Engineer: An arginine on one of the target's strands, with acidic residues nearby, marks this site. The target is a bacterial protein with a PUA-like domain, predicted to bind RNA.

Its sequence is MAKWLFKSEPNVWSWDMQVAKGDVGEEWNGVRNYLARNNMRAMQIGDQGFFYHSNIGKEIVGIVEVCALSHQDSTTDDPRWDCVDIRAVRPLKRPVTLAEVKGDPRLSEMALVTSMRLSVQPVTEEEWKIVCELGEIDP

Our starting antibody Fv is VH: EVKLEESGGGLVQPGGSMKLSCAASGFEFEWRNMDWVRQSPEKGLEWVAEIKGLMQNSATNYAESVKGRFTISRDDSRSVVYLQMNNLKPEDTGIYYCTGIAFDYWGQGTTLTVSS VL: DIVLTQSPASLAVSLGQRATISCRASESLKSRFKDDLNWFQQKAGQPPKFLIYAAKRLRSGVPARFSGSGSGTDFSLIIHPVEEDDTAVYFCQQRKSLITTFGGGTKLEIK

A model of the two together, with the target as the first chain:
Amino acid sequence: MAKWLFKSEPNVWSWDMQVAKGDVGEEWNGVRNYLARNNMRAMQIGDQGFFYHSNIGKEIVGIVEVCALSHQDSTTDDPRWDCVDIRAVRPLKRPVTLAEVKGDPRLSEMALVTSMRLSVQPVTEEEWKIVCELGEIDP
Amino acid sequence: EVKLEESGGGLVQPGGSMKLSCAASGFEFEWRNMDWVRQSPEKGLEWVAEIKGLMQNSATNYAESVKGRFTISRDDSRSVVYLQMNNLKPEDTGIYYCTGIAFDYWGQGTTLTVSS
Amino acid sequence: DIVLTQSPASLAVSLGQRATISCRASESLKSRFKDDLNWFQQKAGQPPKFLIYAAKRLRSGVPARFSGSGSGTDFSLIIHPVEEDDTAVYFCQQRKSLITTFGGGTKLEIK
């Protein structure tokens, strides 16, 4: 199972809003970056990801999972853009801040650090375990 | 793999009570919403009740036809969802399915017969 | 409660032809980016199987000959070409409200 990270501005789409969609989940639409789009095309049902609050929050707050494969983004008729659906799985027991990630040398190559403009990113299994440790949950 | 297994069905007289159980495995049960759906030849599929996971404090919702008579509950330590059914009526007869994770997974069902 | 009315109650279709099953909702099922209307297939002696979500999107492993259409209150499940394995009862379901409801079902037979 591959691991991912999804960035969202909490003023636009927060963790609480994602949780409110329940097990039905919601389309991860509005992505207009080819690399992020390509990452979504590589996802499989059941792949898990971190939910990251960008801009104001700057912290990882929860875990989501892919519940629909890549399909046409409903916010545009342009066939270049598609997206997955995700649903909330559980919160981290303790949010993990961007500062904590940057300060941990074991995470120095994590895409959250090295590719800060990429809104949908891969996470390695080792990075996943370390972030879960910091978040006080089991990987 | 996700598995759901219902039990506790049987024959009961009108006005009686019965408790159904659904044993769940293969997923993080305490965070997931769970539902009961029943089926009869006369009415087809009928949603009965939902219990939310921990993120929504295990809140419950019921179909109007069972409100006040049925109680859905969960034991997260044992990964079991229950349906307590009181004041049973002949129209409650059917196959009761346990379903979860946005109706992606279903058990095989357990049969309740309320015989007048 | 949101009432879902399916039609027809039963349908007999020849192999290779098109089957169309309708579902009408008592109020709009449109939410932010999608319609909250699902389709399920139930073969005799089995629990229901999730086919289509968000009115139009196929679940993983569902053959491309199944499709969904419609928006708002009027929806259709289309099977083309119909195969022997499609003999089943088909149900629509709404999840827009806290109270989930199903349509009455449509029995598809292959003649």
């Amino acid at each position: 199972m591959a691991k991912w990270l999804f960035k969202s501005e909490p003023n636009v789409w927060s963790w609480d809003m994602q949780v409110a969609k329940g097990d039905v989940g919601e389309e991860w639409n509005g992505v207009r970056n080819y690399l992020a789009r390509n990452n979504m095309r590589a996802m499989q049902i059941g792949d898990q990801g971190f939910f990251y609050h960008s801009n104001i929050g700057k912290e990882i707050v929860g875990i989501v999972e892919v519940c629909a494969l890549s399909h046409q983004d409903s916010t545009t008729d342009d066939p270049r853009w598609d997206c997955v659906d995700i649903r909330a799985v559980r919160p981290l027991k303790r949010p993990v801040t961007l500062a904590e990630v940057k300060g941990d040398p074991r995470l120095s190559e994590m895409a959250l650090v090295t590719s800060m403009r990429l809104s949908v990113q891969p996470v390695t299994e080792e990075e996943w375990k370390i972030v879960c440790e910091l978040g006080e949950i089991d990987p | 793999e996700v598995k759901l297994e219902e039990s506790g069905g049987g024959l009961v007289q009108p006005g009686g009570s019965m408790k159904l159980s659904c044993a769940a495995s293969g997923f993080e049960f305490e965070w997931r919403n769970m539902d009961w759906v029943r089926q009869s030849p006369e009415k087809g599929l009928e949603w009965v009740a939902e219990i939310k996971g921990l993120m929504q404090n295990s809140a419950t919702n019921y179909a109007e036809s069972v409100k006040g008579r049925f109680t859905i509950s969960r034991d997260d330590s044992r990964s079991v969802v229950y349906l307590q059914m009181n004041n049973l009526k002949p129209e409650d007869t059917g196959i009761y399915y346990c379903t979860g994770i946005a109706f992606d997974y279903w058990g095989q069902g357990t049969t309740l017969t309320v015989s007048s | 409660d949101i009432v879902l009315t399916q039609s027809p109650a039963s349908l007999a279709v020849s192999l290779g032809q098109r089957a169309t099953i309708s579902c009408r909702a008592s109020e709009s099922l449109k939410s932010r980016f999608k319609d909250d209307l699902n389709w399920f297939q139930q073969k005799a002696g089995q629990p229901p199987k999730f086919l289509i979500y968000a009115a139009k999107r196929l679940r993983s492993g569902v053959p491309a000959r199944f499709s969904g259409s419609g928006s708002g209150t009027d929806f259709s499940l289309i099977i083309h070409p119909v195969e022997e394995d499609d003999t089943a009862v088909y149900f629509c379901q709404q999840r827009k409200s806290l109270i989930t409801t199903f349509g009455g079902g449509t029995k598809l037979e292959i003649k």

Where does it sit?

Analyst: Numbering each chain sequentially, that arginine is the target's Arg87, and it pairs with VH Asp104. VH Trp31 and Met55 cover the target's Arg90 and Pro91, while VL reaches Glu26 and His71. All structures here are models, so every effect on binding is a prediction.

Engineer: What happens with VH isoleucine 101 to aspartate and VL arginine 32 to asparagine?

Analyst: That variant ranks far lower and has no reliable pose. In the parent, our best design so far, VL Arg32 lies against the target's Trp13 and pairs with Glu26, while VH Ile101 grazes Asp23, Glu65 and Arg87. Losing a salt bridge could hurt, as could adding acid near acids.

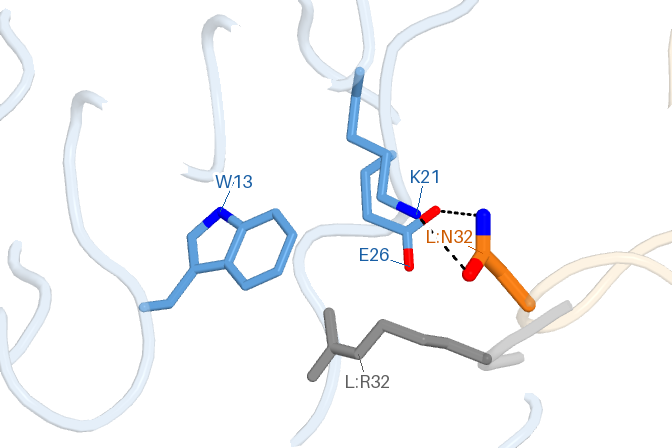
VL arginine 32 to asparagine, old side chain gray and new orange, with target Trp13, Lys21 and Glu26 in blue. Throughout, dashed lines are the polar contacts of just the one model drawn; the description keeps to bonds found in a majority of the models.

Engineer: And VH asparagine 33 to isoleucine with VL arginine 32 to tyrosine?

Analyst: The pair is predicted to diminish binding. VH Ile33 trades packing on the target's Asp23 for a backbone hydrogen bond. Uncharged VL Tyr32 leaves Trp13 and only brushes Glu26, which may be the cost.

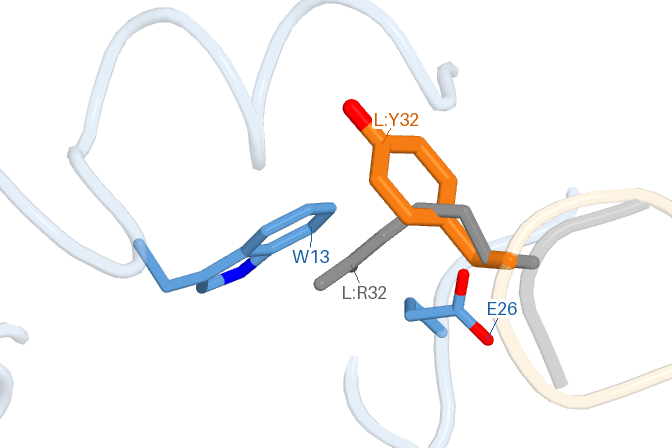
VL arginine 32 to tyrosine, with target Trp13 and Glu26.

Engineer: How about VH alanine 102 to valine with VL tyrosine 53 to phenylalanine?

Analyst: It is far inferior by the score, and its placement is uncertain. In the parent, VH Ala102 rests on the target's Asp23 and framework VL Tyr53 on Ala68. Either the added branch or the missing hydroxyl could be responsible.

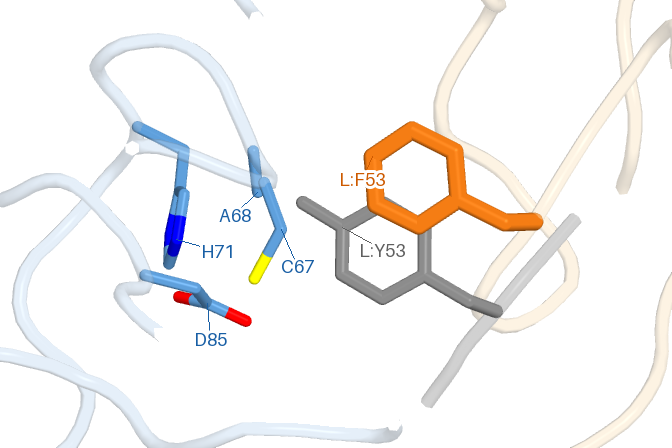
VL tyrosine 53 to phenylalanine, with target Cys67, Ala68, His71 and Asp85.

Engineer: What about VH arginine 32 to tryptophan alone?

Analyst: It is predicted to bind much worse, with no dependable pose. This CDR-H1 arginine pairs with the target's Glu65 and touches Val89, despite Arg87 nearby. A bulky, neutral ring probably suits that charged spot poorly.

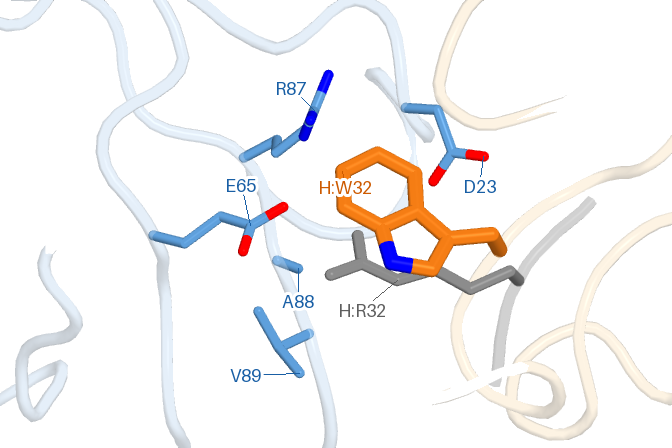
VH arginine 32 to tryptophan, laid onto the parent's pose, with target Asp23, Glu65, Arg87 and Val89.

Engineer: Suppose we take VL aspartate 36 to glutamate and VL arginine 57 to leucine?

Analyst: This ranks higher and becomes the parent. Leu57, in CDR-L2, still lies against the target's His71 but gives up a hydrogen bond to it and salt bridges to Glu27 and Asp85. VL Glu36 just reaches Lys21, where aspartate had no stable contact. These contacts don't explain the gain, and neither swap is isolated.

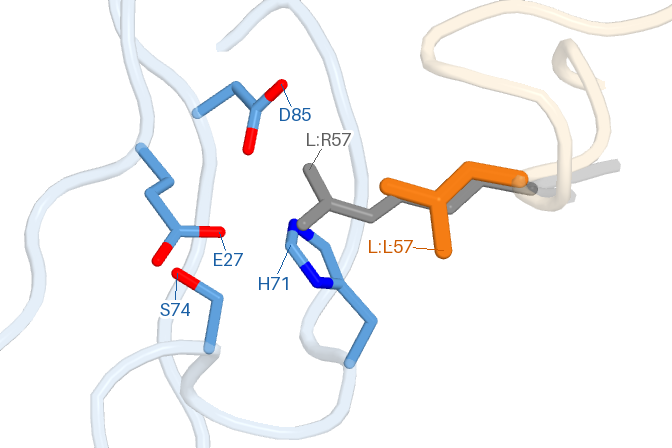
VL arginine 57 to leucine, with target Glu27, His71 and Asp85.

Engineer: What does VL arginine 32 to methionine do?

Analyst: The ranking holds about level, so the parent stays. Here the arginine only skims the target's Trp13 and Glu26, and methionine makes no lasting contact, so there may be little to lose.

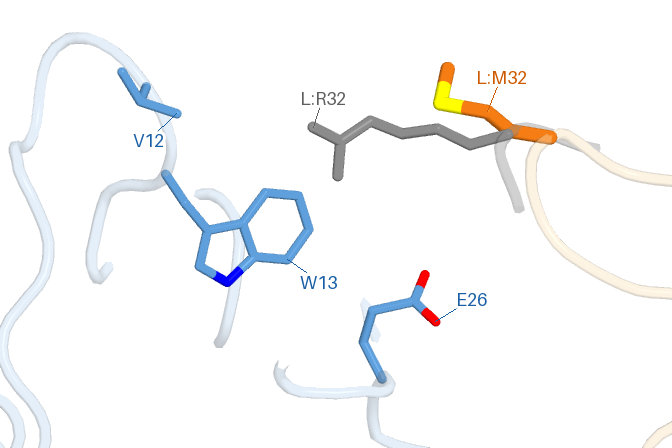
VL arginine 32 to methionine, with target Val12, Trp13 and Glu26.

Engineer: And VH isoleucine 101 to phenylalanine?

Analyst: It is predicted to boost binding, and we carry it forward. This CDR-H3 position shifts from the target's Asp23 onto Arg87, plausibly because an aromatic face suits arginine's flat, positive tip. VH Arg32 also leaves Glu65 and the like-charged Arg87 to hydrogen bond with the backbone of Ala88 and Val89.

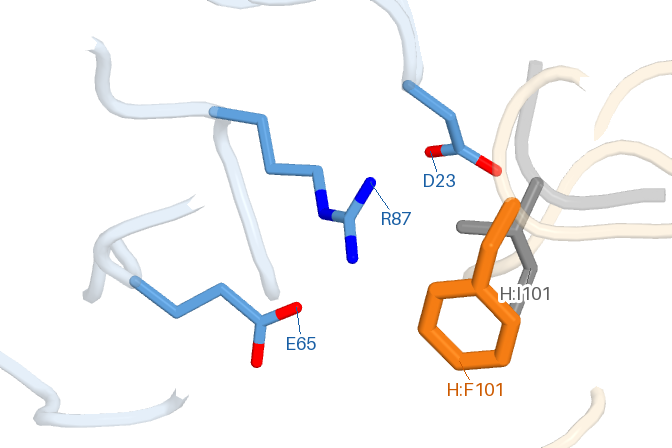
VH isoleucine 101 to phenylalanine, with target Asp23, Glu65 and Arg87.

Engineer: What of VL phenylalanine 33 to methionine with VL leucine 57 to tyrosine?

Analyst: Together they rank far lower. Both positions keep their target partners, Ser74 and His71 respectively, so local contacts explain little. VH Arg32 loses its new backbone bonds and returns to Glu65, suggesting a wider shift.

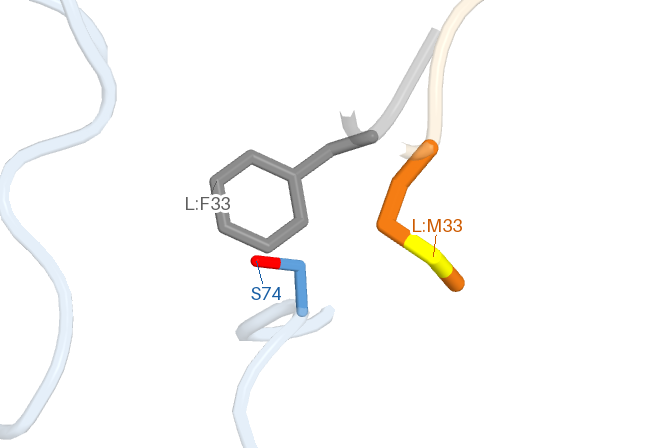
VL phenylalanine 33 to methionine, the parent laid onto the new pose, with target Ser74.

Engineer: How do VH phenylalanine 101 to leucine and VL arginine 32 to isoleucine fare?

Analyst: They are predicted to diminish binding sharply. VH Leu101 hardly reaches the target's Arg87, and VL Ile32 loses the contacts this parent makes with Trp13 and Glu26. VH Arg32 again drops its backbone bonds. The missing ring is a plausible cause, though either swap may contribute.

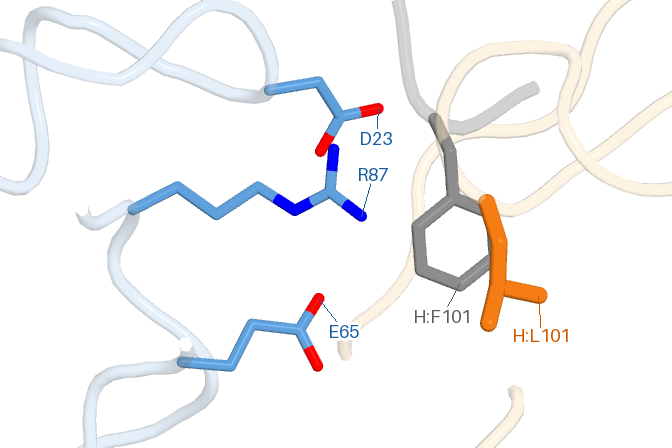
VH phenylalanine 101 to leucine, with target Asp23, Glu65 and Arg87.

Engineer: What about glutamate 28 to arginine and phenylalanine 101 to glycine, both in VH?

Analyst: By the score, that is far inferior. Position 28, in CDR-H1, turns a salt bridge with the target's Arg90 into a meeting of like charges. Glycine has no side chain to cover Arg87, and VH Arg32 lets go of Val89.

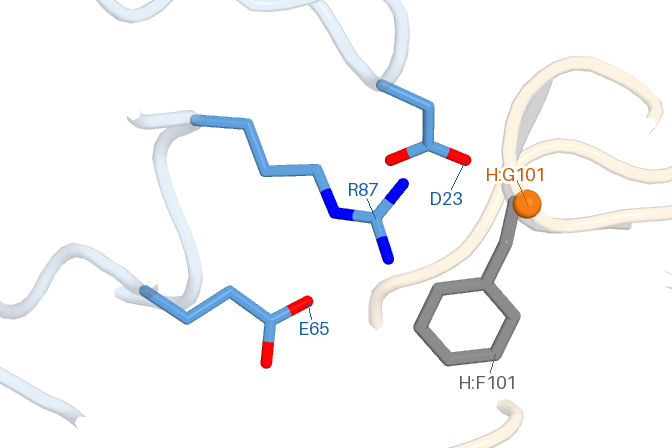
VH phenylalanine 101 to glycine, with target Asp23, Glu65 and Arg87.

Engineer: And VH glutamate 28 to leucine?

Analyst: Predicted binding is about unchanged, and the swap isn't kept. Leucine gives up the salt bridge to the target's Arg90 and merely brushes Val89, so that charge pair seems dispensable.

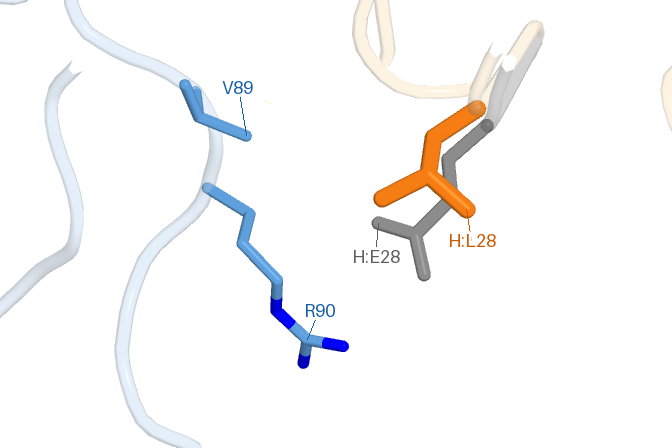
VH glutamate 28 to leucine, with target Val89 and Arg90.

Engineer: Does VL tyrosine 53 to arginine matter?

Analyst: It ranks about the same, so tyrosine stays. Arginine keeps the packing on the target's Ala68 and Asp85, replaces a hydrogen bond to Asp85 with a salt bridge, and adds Cys67 and the Val24 backbone. VH Arg32 meanwhile loses Asp23 and Ala88 and moves back beside Glu65 and Arg87, perhaps offsetting those gains.

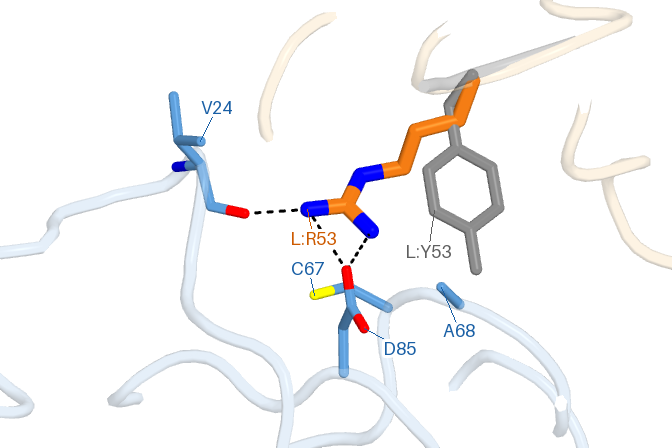
VL tyrosine 53 to arginine, the parent laid onto the new pose, with target Val24, Cys67, Ala68 and Asp85.

Engineer: How about VH asparagine 33 to glutamine with VH glutamine 56 to leucine?

Analyst: This variant is superior by the score and takes over as parent. Leu56, in CDR-H2, settles against the target's helical Val19, which glutamine only grazed. VH Gln33 keeps the backbone hydrogen bond to Asp23 but loses packing there. The hydrophobic match may help, though the credit can't be divided.

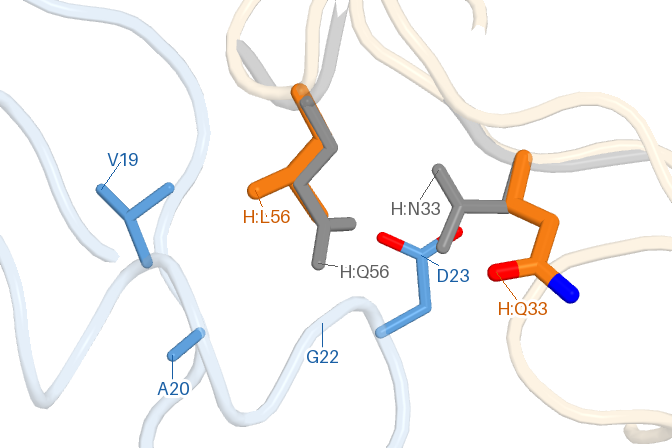
VH asparagine 33 to glutamine and glutamine 56 to leucine, with target Val19, Ala20, Gly22 and Asp23.

Engineer: What comes of VH arginine 32 to lysine with VL leucine 57 to isoleucine?

Analyst: The pair is predicted to bind worse. VL Ile57 still meets the target's His71. VH Lys32 pairs with Asp23 and Glu65, but sits near Arg87 and lacks the bonds to the Ala88 and Val89 backbone. Arginine's broader set of hydrogen bond donors may matter beyond its charge.

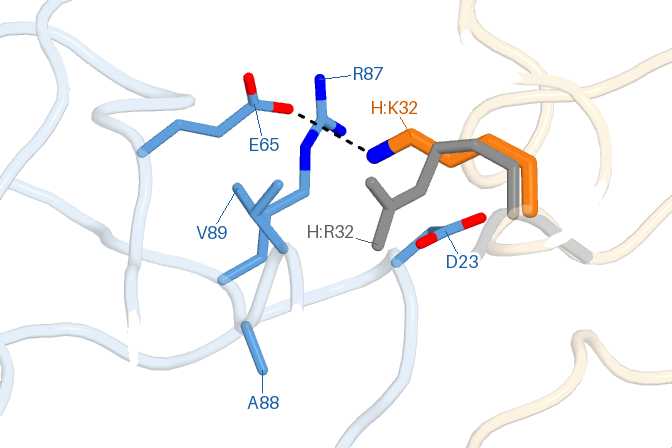
VH arginine 32 to lysine, with target Asp23, Glu65, Arg87, Ala88 and Val89.

Engineer: And VH glutamate 28 to glutamine with VH alanine 102 to lysine?

Analyst: It ranks lower. Position 28 skims the target's Val89 and Arg90 either way, and Lys102 lies on Asp23 and Val24 as alanine does, without gaining a salt bridge. The contacts leave the drop unexplained.

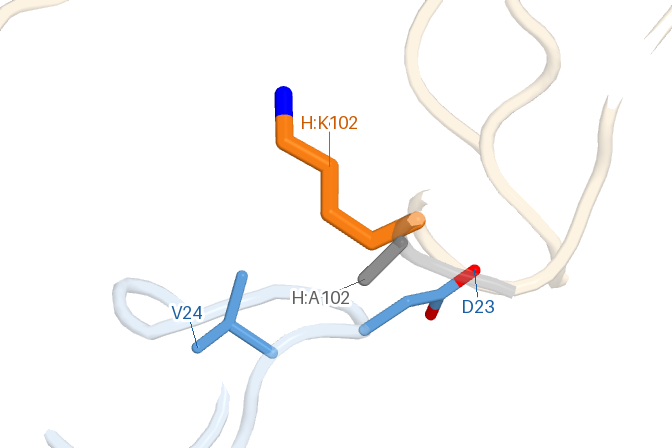
VH alanine 102 to lysine, with target Asp23 and Val24.

Engineer: What about VL phenylalanine 33 to alanine with VL leucine 57 to tyrosine?

Analyst: That is predicted to diminish binding. VL Ala33 loses the ring's contact with the target's Thr75 and only brushes Ser74, while VL Tyr57 stays on His71. Both variants that replace this phenylalanine also carry Tyr57, so the blame is unresolved.

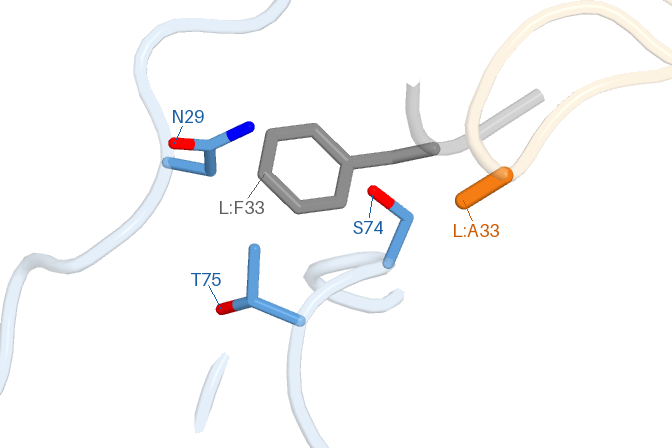
VL phenylalanine 33 to alanine, with target Asn29, Ser74 and Thr75.

Engineer: Which design comes out best?

Analyst: The one with VH Gln33, Leu56 and Phe101 plus VL Glu36 and Leu57. It ranks far above the start, with a confidently modelled interface.

Its sequence is VH: EVKLEESGGGLVQPGGSMKLSCAASGFEFEWRQMDWVRQSPEKGLEWVAEIKGLMLNSATNYAESVKGRFTISRDDSRSVVYLQMNNLKPEDTGIYYCTGFAFDYWGQGTTLTVSS VL: DIVLTQSPASLAVSLGQRATISCRASESLKSRFKDELNWFQQKAGQPPKFLIYAAKLLRSGVPARFSGSGSGTDFSLIIHPVEEDDTAVYFCQQRKSLITTFGGGTKLEIK

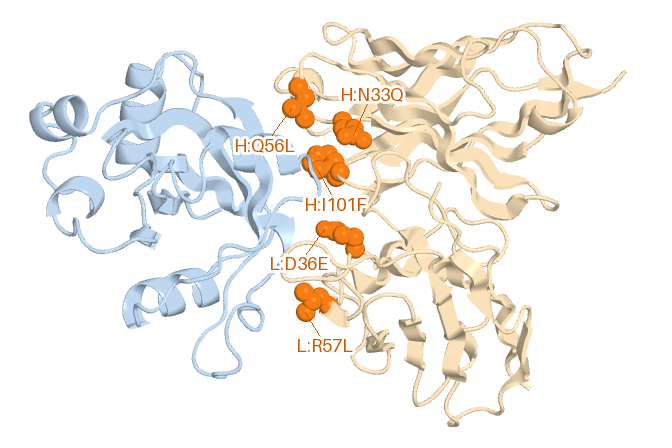
The final complex, target pale blue and binder pale orange, with changed side chains as orange spheres.

Engineer: So what does this target want?

Analyst: The predictions favor an aromatic ring at VH 101 against the target's Arg87, with VH Asp104 supplying the opposite charge. They favor arginine at VH 32, pairing with Asp23 and bonding to the backbone of Ala88 and Val89. VH Trp31 and Met55, never varied, cover the strand around Pro91, and Leu56 adds hydrophobic contact at Val19.

In VL, tyrosine or arginine at 53 suits the target's Asp85, leucine at 57 suffices against His71, and Phe33 rests on Thr75. Salt bridges are not all equally valuable: glutamate at VH 28 and arginine at VL 32 can each give way to a neutral residue with little predicted change.

Avoid tryptophan at VH 32. With less certainty, since these swaps come in pairs, avoid lysine there, small or acidic residues at VH 101, anything larger than alanine at VH 102, positive charge facing the target's Arg90, and replacing VL Phe33 while putting tyrosine at VL 57.